Designing a minibinder against a Mesorhizobium DUF995 protein

The target is a DUF995 domain-containing protein from Mesorhizobium, or possibly one domain of it. Its site spans a short helix and neighbouring strands and loops.

Target sequence: MFLLALCGQTALSGTAHAAAAKDGRPAGKVIAPAPTAYELQLLYADRTWIWKNGAAFFAQDNRRLQAWTSGQDTTSVAEGRWLVTKDGKMCMELAWRSKGYTGEQHRTCYSHRIQGLNIEQRKDPDGEWYGFKRSPEDPSDEYKKFEAGDTKGAQFEVTRKLVDAKK

Starting binder, 77 residues: MDDDEFDFDEDDFSPEEQALRELRRELFLLILFDPDLATSEDAEEYRVLAARAERPGNPRENMDELQRLLNRIRRRR

Computed backbone of the complex, before any changes:
């Protein structure tokens, strides 16, 4: 009986005839578990991701995305869209602008992977993996920087007006 | 409305597929945000069932399996 050896991603139940309890999948291809696109939609939609000097709001409607930064070195806003993929990514497609400058649209993606009860995240293409949402919660989880709703919308509007003001 | 790169337009889902998505939502959020109820075994079982639900198939059978898992988790309260 090898049912304990089958913990994890058993898509086929109970085929125990192969030595080492293989489930009939090709042994040479390993795909790390990732959240589905629907699960990523649930995590990001209608939420504000807060950083040290700014925030981004992920609107549910039309997947609009707006962001602002207001620090000593820069004051800028961005608008665009966000998207999720079937292979565990969330991407922000934003054009940043500051007073007198409008940048080109950039796509920035974050990858997600599942480790037991935990979701980890990294900034693509070569960022380090860190805790995104763990169970039980960890104070260092990046998801603790998310708030439900557009909680920084007023700050975005203040920043946008500063950036777009004529002088 | 559908100029996005990804397939999650809810207007395209049948009533049964929409009900399946709502059950998947409830389980996912419960497992992720209720650490007093969720175990690693629950998360592993949920992951298997969610993967089956992503494939074309019988939404009612998928819903039955997910509903049984949800009921089991809730009985721990």
């Amino acid at each position: 009986m090898f049912l304990l050896a089958l913990c994890g991603q058993t898509a086929l139940s109970g085929t125990a005839h192969a030595a080492a309890a293989k489930d009939g999948r090709p042994a040479g291809k390993v795909i790390a578990p990732a959240p589905t696109a629907y699960e990523l939609q649930l995590l990001y939609a209608d939420r504000t991701w807060i950083w040290k000097n700014g925030a981004a709001f992920f609107a549910q409607d039309n997947r609009r995305l707006q962001a602002w930064t207001s620090g000593q070195d820069t004051t800028s806003v961005a608008e665009g869209r966000w998207l999720v993929t079937k292979d565990g990514k969330m991407c922000m497609e934003l054009a940043w602008r500051s007073k007198g400058y409008t940048g080109e649209q950039h796509r920035t993606c974050y990858s997600h992977r599942i480790q037991g009860l935990n979701i980890e995240q990294r900034k693509d293409p070569d960022g380090e993996w860190y805790g995104f949402k763990r169970s039980p919660e960890d104070p260092s989880d990046e998801y603790k920087k998310f708030e439900a709703g557009d909680t920084k919308g007023a700050q975005f509007e203040v920043t946008r007006k500063l950036v777009d003001a004529k002088k | 409305m559908d100029d996005d790169e990804f397939d999650f337009d809810e207007d395209d889902f049948s009533p049964e597929e929409q009900a399946l998505r709502e059950l998947r939502r409830e389980l996912f959020l419960l497992i992720l945000f209720d650490p007093d109820l969720a175990t690693s075994e629950d998360a592993e079982e949920y992951r298997v069932l969610a993967a089956r639900a992503e494939r074309p198939g019988n939404p009612r059978e998928n819903m039955d399996e997910l509903q049984r898992l949800l009921n089991r988790i809730r009985r721990r309260r």

The binder lays its N-terminal loop along target L83 and V84, its first helix across target Y38, L42 and K133, and its second beside target E39 and L117. Every structure and outcome here is a prediction, with no experiment behind it. Each mutant is made from, and compared with, the current lead, initially this starting binder.

How does D4N/R24Q change affinity for the target?

Prediction: It probably raises it, and both swaps are kept. Loop residue D4 has no steady contact, whereas N4 pairs backbones with target K86 through a hydrogen bond. In helix 1, Q24 rests against target Y38 as R24 does. The pose shifts too, bringing binder F6 against target K86 and binder F8 against target A37 and Y38. A better-seated loop may explain the gain.

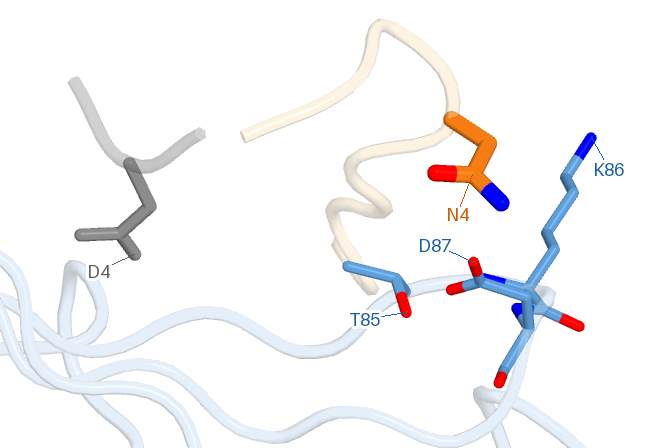
D4N beside target T85, K86 and D87, with the old binder laid onto the new pose (old side chain gray, new orange, target residues blue). Here and below, any dashes link polar atoms that lie close in one sampled model; a bond that most other predictions lack is treated as absent in the text.

What consequence does L29F/E54A/R77Q have for binding?

Prediction: Binding becomes stronger, making this the current lead. In helix 1, F29 reaches target L42, which L29 does not steadily touch, plausibly adding hydrophobic burial. In helix 2, A54 stays against target T36 but gives up the hydrogen bond of E54. Position 77 makes no steady contact either way.

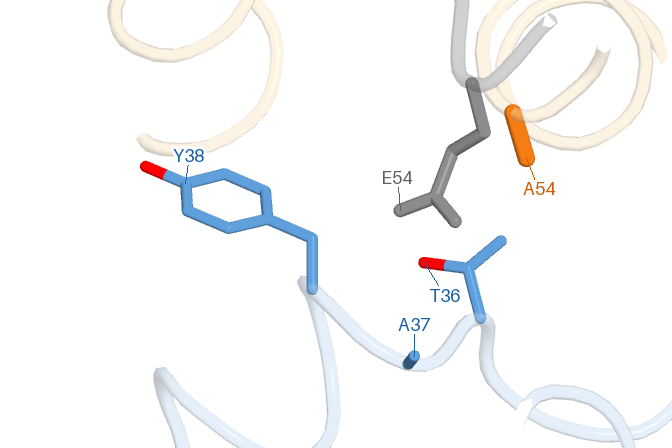
E54A with target T36, A37 and Y38.

Does R21Y/D34R reduce affinity?

Prediction: No, it seems to increase, and both swaps carry forward. R21 in helix 1 engages only target Y38, while the ring of Y21 spreads over target Y38, Q41 and L42. Loop position 34 remains without a steady partner. The broader packing is a likely contributor, though it is not tested alone.

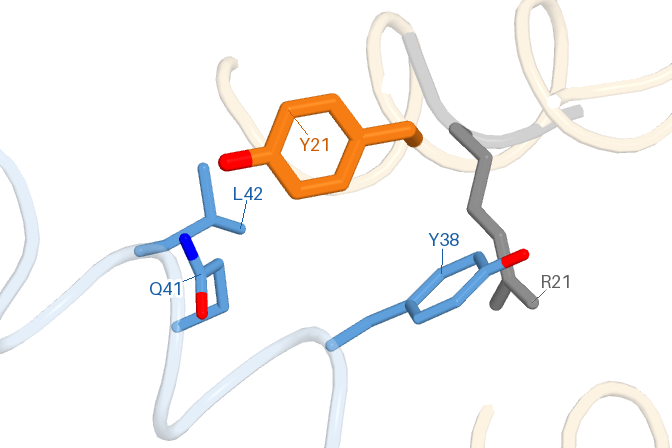
R21Y with target Y38, Q41 and L42.

With E17D/F29V, is binding tightened or loosened?

Prediction: Greatly loosened, by the look of it, so the lead stands. No reliable pose emerges. In the lead, E17 of helix 1 only grazes target Y38, while F29 covers target L42. Valine may be too short to replace that ring, and both new residues are poorer helix formers.

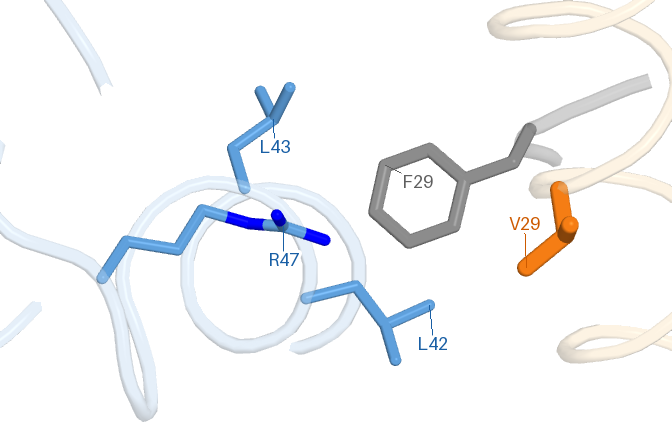
F29V with target L42, L43 and R47.

How does E17V/F29I/R47F change affinity?

Prediction: It probably lowers it sharply. Neither V17 nor I29 holds a steady contact, although binder F28 now meets target L42. In helix 2, F47 keeps the packing of binder R47 on target I114 but cannot form its salt bridge with target E39. Hydrophobicity alone appears insufficient here.

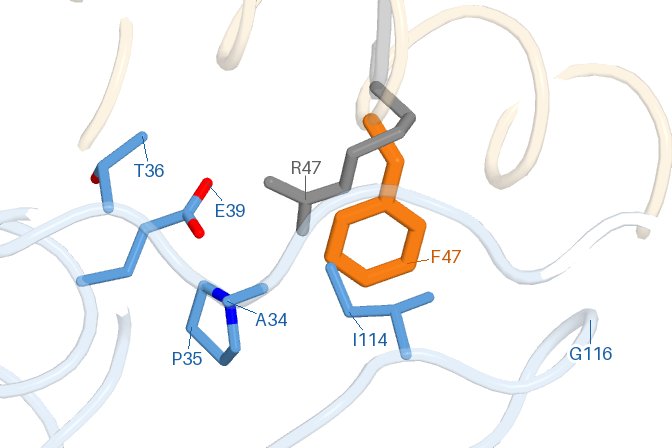
R47F with nearby target residues including E39, I114 and G116.

What does F6W/F28K/R47Y do to binding?

Prediction: Binding becomes much weaker, with no dependable pose. The lead's F6 nestles against target A37, Y38 and V84, and its F28 against target E39, L43 and I119. Tryptophan may crowd the first spot, lysine brings charge to the partly greasy second, and Y47 cannot salt-bridge to target E39.

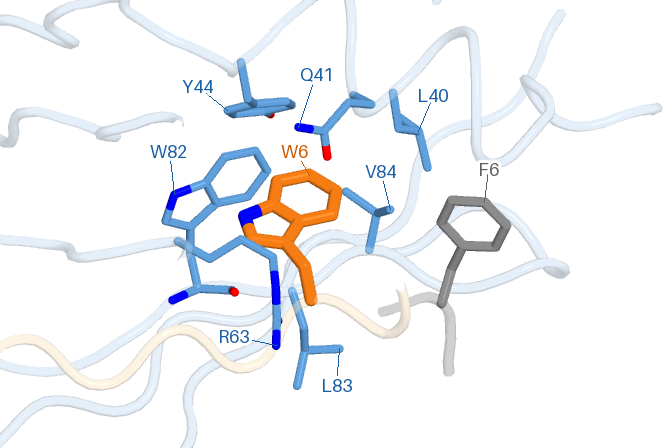
F6W laid onto the earlier pose, with target residues including Q41, L83 and V84.

Does F6V/R25K/A54Y reduce affinity?

Prediction: Yes, it seems to fall steeply. V6 retains the backbone bond to target V84 but trades packing on target Y38 and V84 for K86. K25, like R25 in helix 1, lies against target L42. Y54 loses alanine's contact with target T36 and merely brushes target Y38. Both positions 6 and 54 may be sensitive to size.

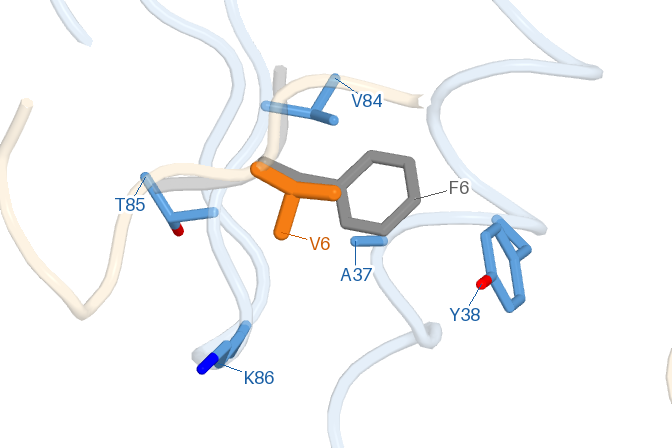
F6V with target A37, Y38, V84, T85 and K86.

Is binding tightened or loosened by N4H/F28L/Y46W?

Prediction: Apparently much loosened, and the model cannot place the binder with confidence. The lead's N4 hydrogen-bonds to target K86 and D87, and its Y46, in helix 2, to target E39. Histidine and tryptophan may not reproduce that geometry, and leucine offers less surface than F28.

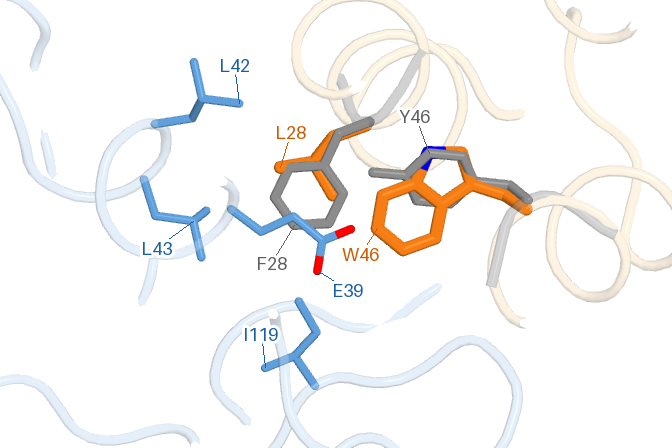
F28L and Y46W laid onto the earlier pose, with target E39, L42, L43 and I119.

How does F29R/S40P change affinity?

Prediction: It probably lowers it greatly, and no convincing pose is found. Arginine puts a charge where F29 covers hydrophobic target L42. Proline, lacking a backbone NH, could disturb helix 2 where S40 meets target L117.

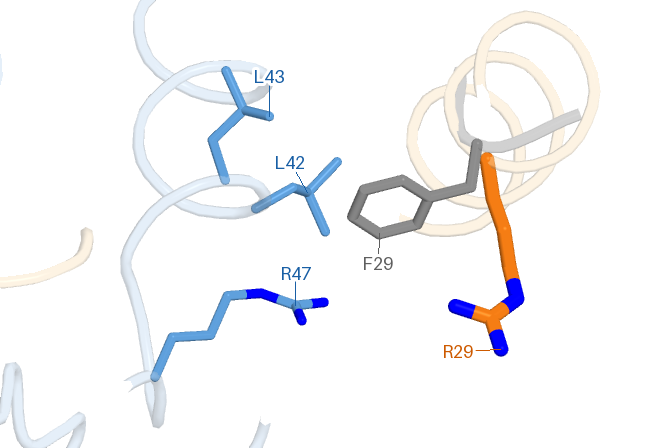
F29R laid onto the earlier pose, with target L42, L43 and R47.

What consequence does F33G/D64A have for binding?

Prediction: Binding becomes far weaker. F33, ending helix 1, lies against target K133 and Y143, whereas G33 scarcely reaches target S135. Binder L32 also moves its backbone bond from target K133 to S135. Position 64, in helix 3, has no steady contact in either form, so the missing ring is the likelier cause.

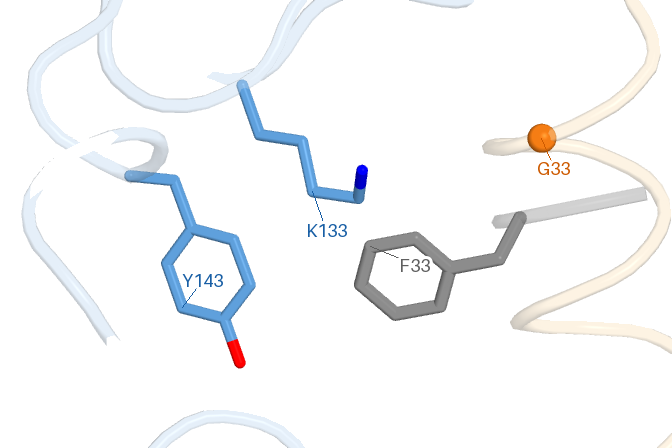
F33G with target K133 and Y143.

Does E5Y/S40F reduce affinity?

Prediction: Yes, it seems to drop a long way. Y5 still touches target L83 but lacks the salt bridge of E5 to target R107, which binder D2 takes up. Binder D3 and N4 lose hydrogen bonds to target K86, suggesting a less secure loop. Bulky F40 meets target G116 instead of L117.

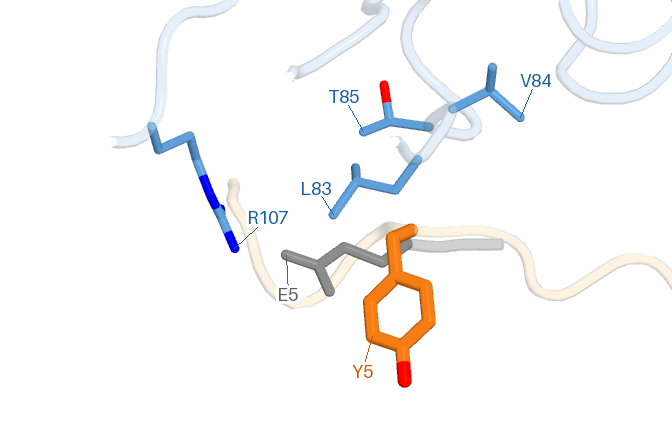
E5Y with target L83, V84, T85 and R107.

With E10N/F28M/Y46H, is binding tightened or loosened?

Prediction: Considerably loosened, it appears. N10 in the loop loses the hydrogen bond of E10 to target Q60, and H46 loses that of Y46 to target E39. M28 touches target Y38 and E39 but leaves L43 and I119. The pose shifts, and these losses may outweigh the loop's new contacts.

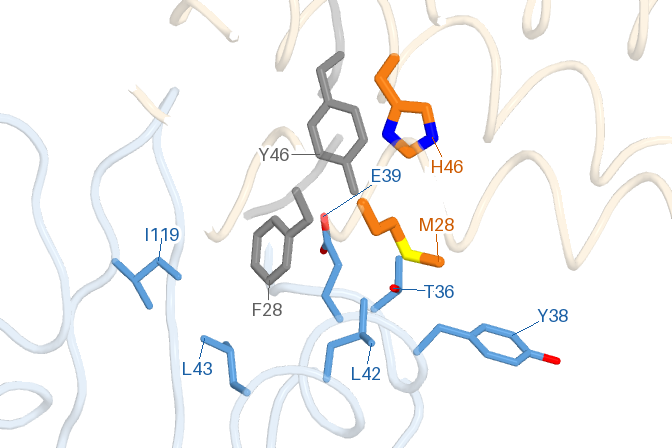
F28M and Y46H with target residues including Y38, E39, L43 and I119.

How does F29D/R47E/A54Q change affinity?

Prediction: It probably lowers it drastically, leaving no trustworthy pose. Judging from the lead, D29 would put a carboxylate against target L42, and E47 would replace attraction to target E39 with repulsion. Q54 adds bulk beside target T36.

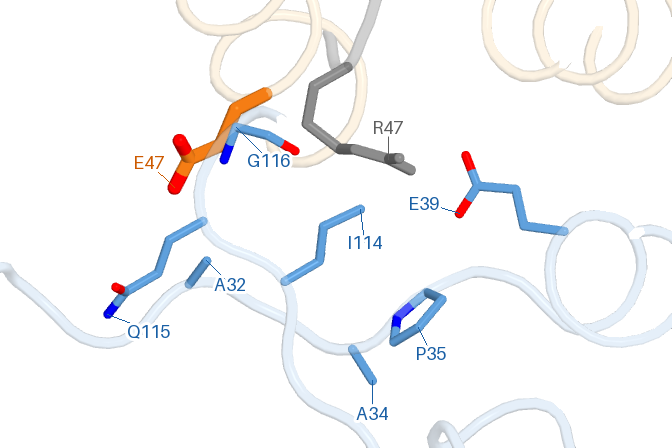
R47E with nearby target residues including E39, I114 and G116.

What does D3N/F6L/F33R do to binding?

Prediction: Binding becomes much weaker. N3 loses the backbone bond of D3 to target K86. L6, like valine earlier, keeps its backbone bond to target V84 but no longer packs against target Y38 or V84. R33 gives up target K133 and Y143 and sits near the target's R47, where like charges may repel.

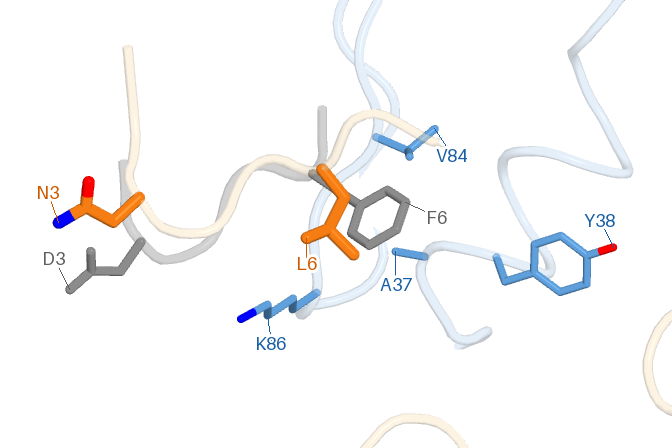
F6L and D3N with target A37, Y38, V84 and K86.

Does L23V/A43I/I73V reduce affinity?

Prediction: No, it seems to rise, and this mutant becomes the current lead. A43 in helix 2 hardly reaches target L117, while the larger I43 settles against target G116 and L117. Binder I31 joins it on L117, although binder F28 and L32 leave target I119. Positions 23 and 73 have no steady contact before or after, so fuller cover of this hydrophobic loop residue is a plausible explanation.

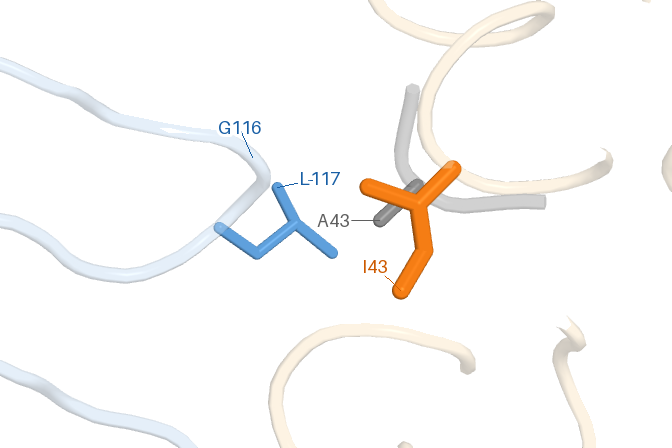
A43I with target G116 and L117.

Is binding tightened or loosened by F8H/R25M/L32E?

Prediction: Seemingly loosened a great deal, with no credible pose. The lead's F8 rests on target Y38 and Q41, its R25 on target L42 and its L32 on target K133. Histidine and glutamate make this face more polar, which may cost packing despite the positive charge of target K133.

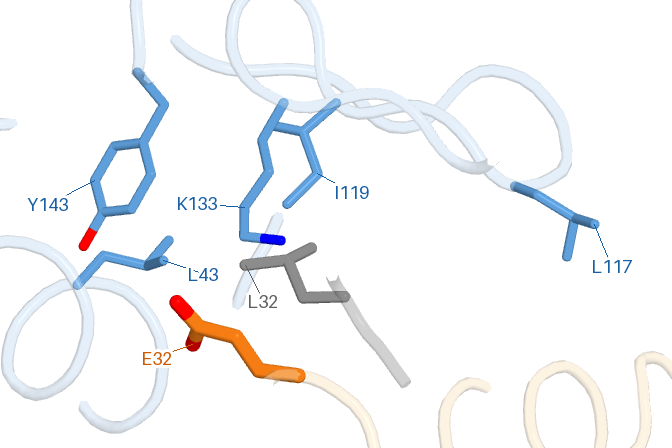
L32E with target L43, L117, I119, K133 and Y143.

How does D3S/F29W/A50R change affinity?

Prediction: It probably lowers it substantially. S3 loses the backbone bond to target K86, while W29 still covers target L42. In helix 2, A50 only skims target T36 and E39, whereas R50 forms a salt bridge with E39 and bonds to the backbone of target A34. However, the pose shifts, parting binder N4 from its bond to target D87 and binder Q24 from target Y38, which may outweigh those gains.

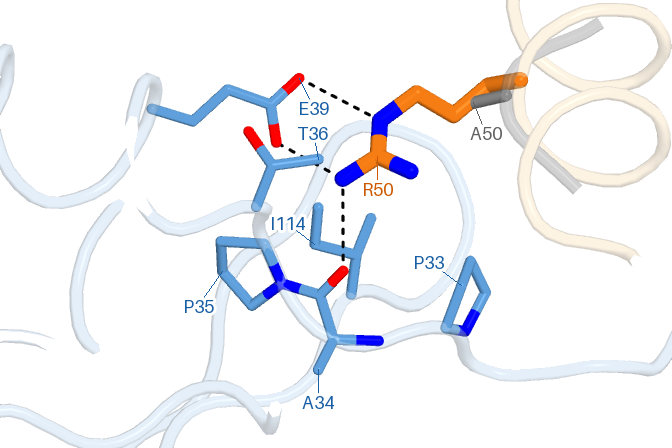
A50R with target residues including A34, T36 and E39, the old binder laid onto the new pose.

The best design overall is the L23V/A43I/I73V mutant, which also carries D4N/R24Q, L29F/E54A/R77Q and R21Y/D34R. It has a confidently modelled interface and is predicted to bind far better than the start.

Final binder: MDDNEFDFDEDDFSPEEQALYEVQRELFFLILFRPDLATSEDIEEYRVLAARAARPGNPRENMDELQRLLNRVRRRQ

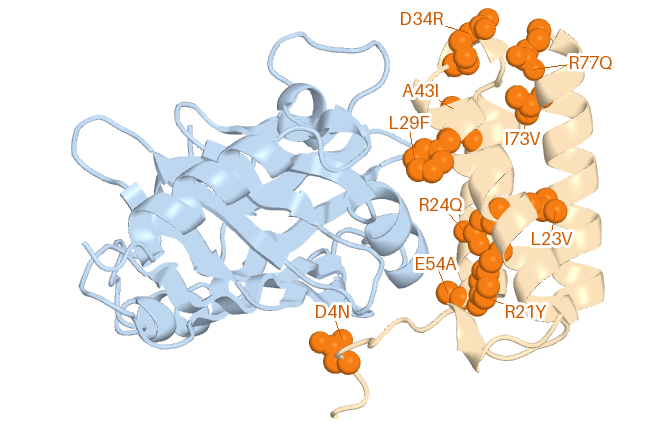
The final complex, with the target pale blue, the binder pale orange and side chains that differ from the start as orange spheres.

What does this target want from a binder?

Because swaps always come in groups, each preference is an inference. In the binder's loop, the predictions favor D3 and N4 hydrogen-bonding around target K86 and D87, acidic E5 facing target R107, and phenylalanines at 6 and 8 near target A37, Y38 and V84. In helix 1 they favor aromatic Y21, F28 and F29 over target Y38, L42 and L43, with hydrophobic L32 against target K133 and F33 against K133 and Y143. In helix 2 they favor branched, hydrophobic I43 on target L117, the hydroxyl of Y46 and positive charge of R47 at target E39, and small A54 by target T36.

They argue against resizing the phenylalanines at 6, 28, 29 and 33, putting charge on the hydrophobic face of helix 1, proline or bulk at 40, and removing or reversing the charge at binder position 47.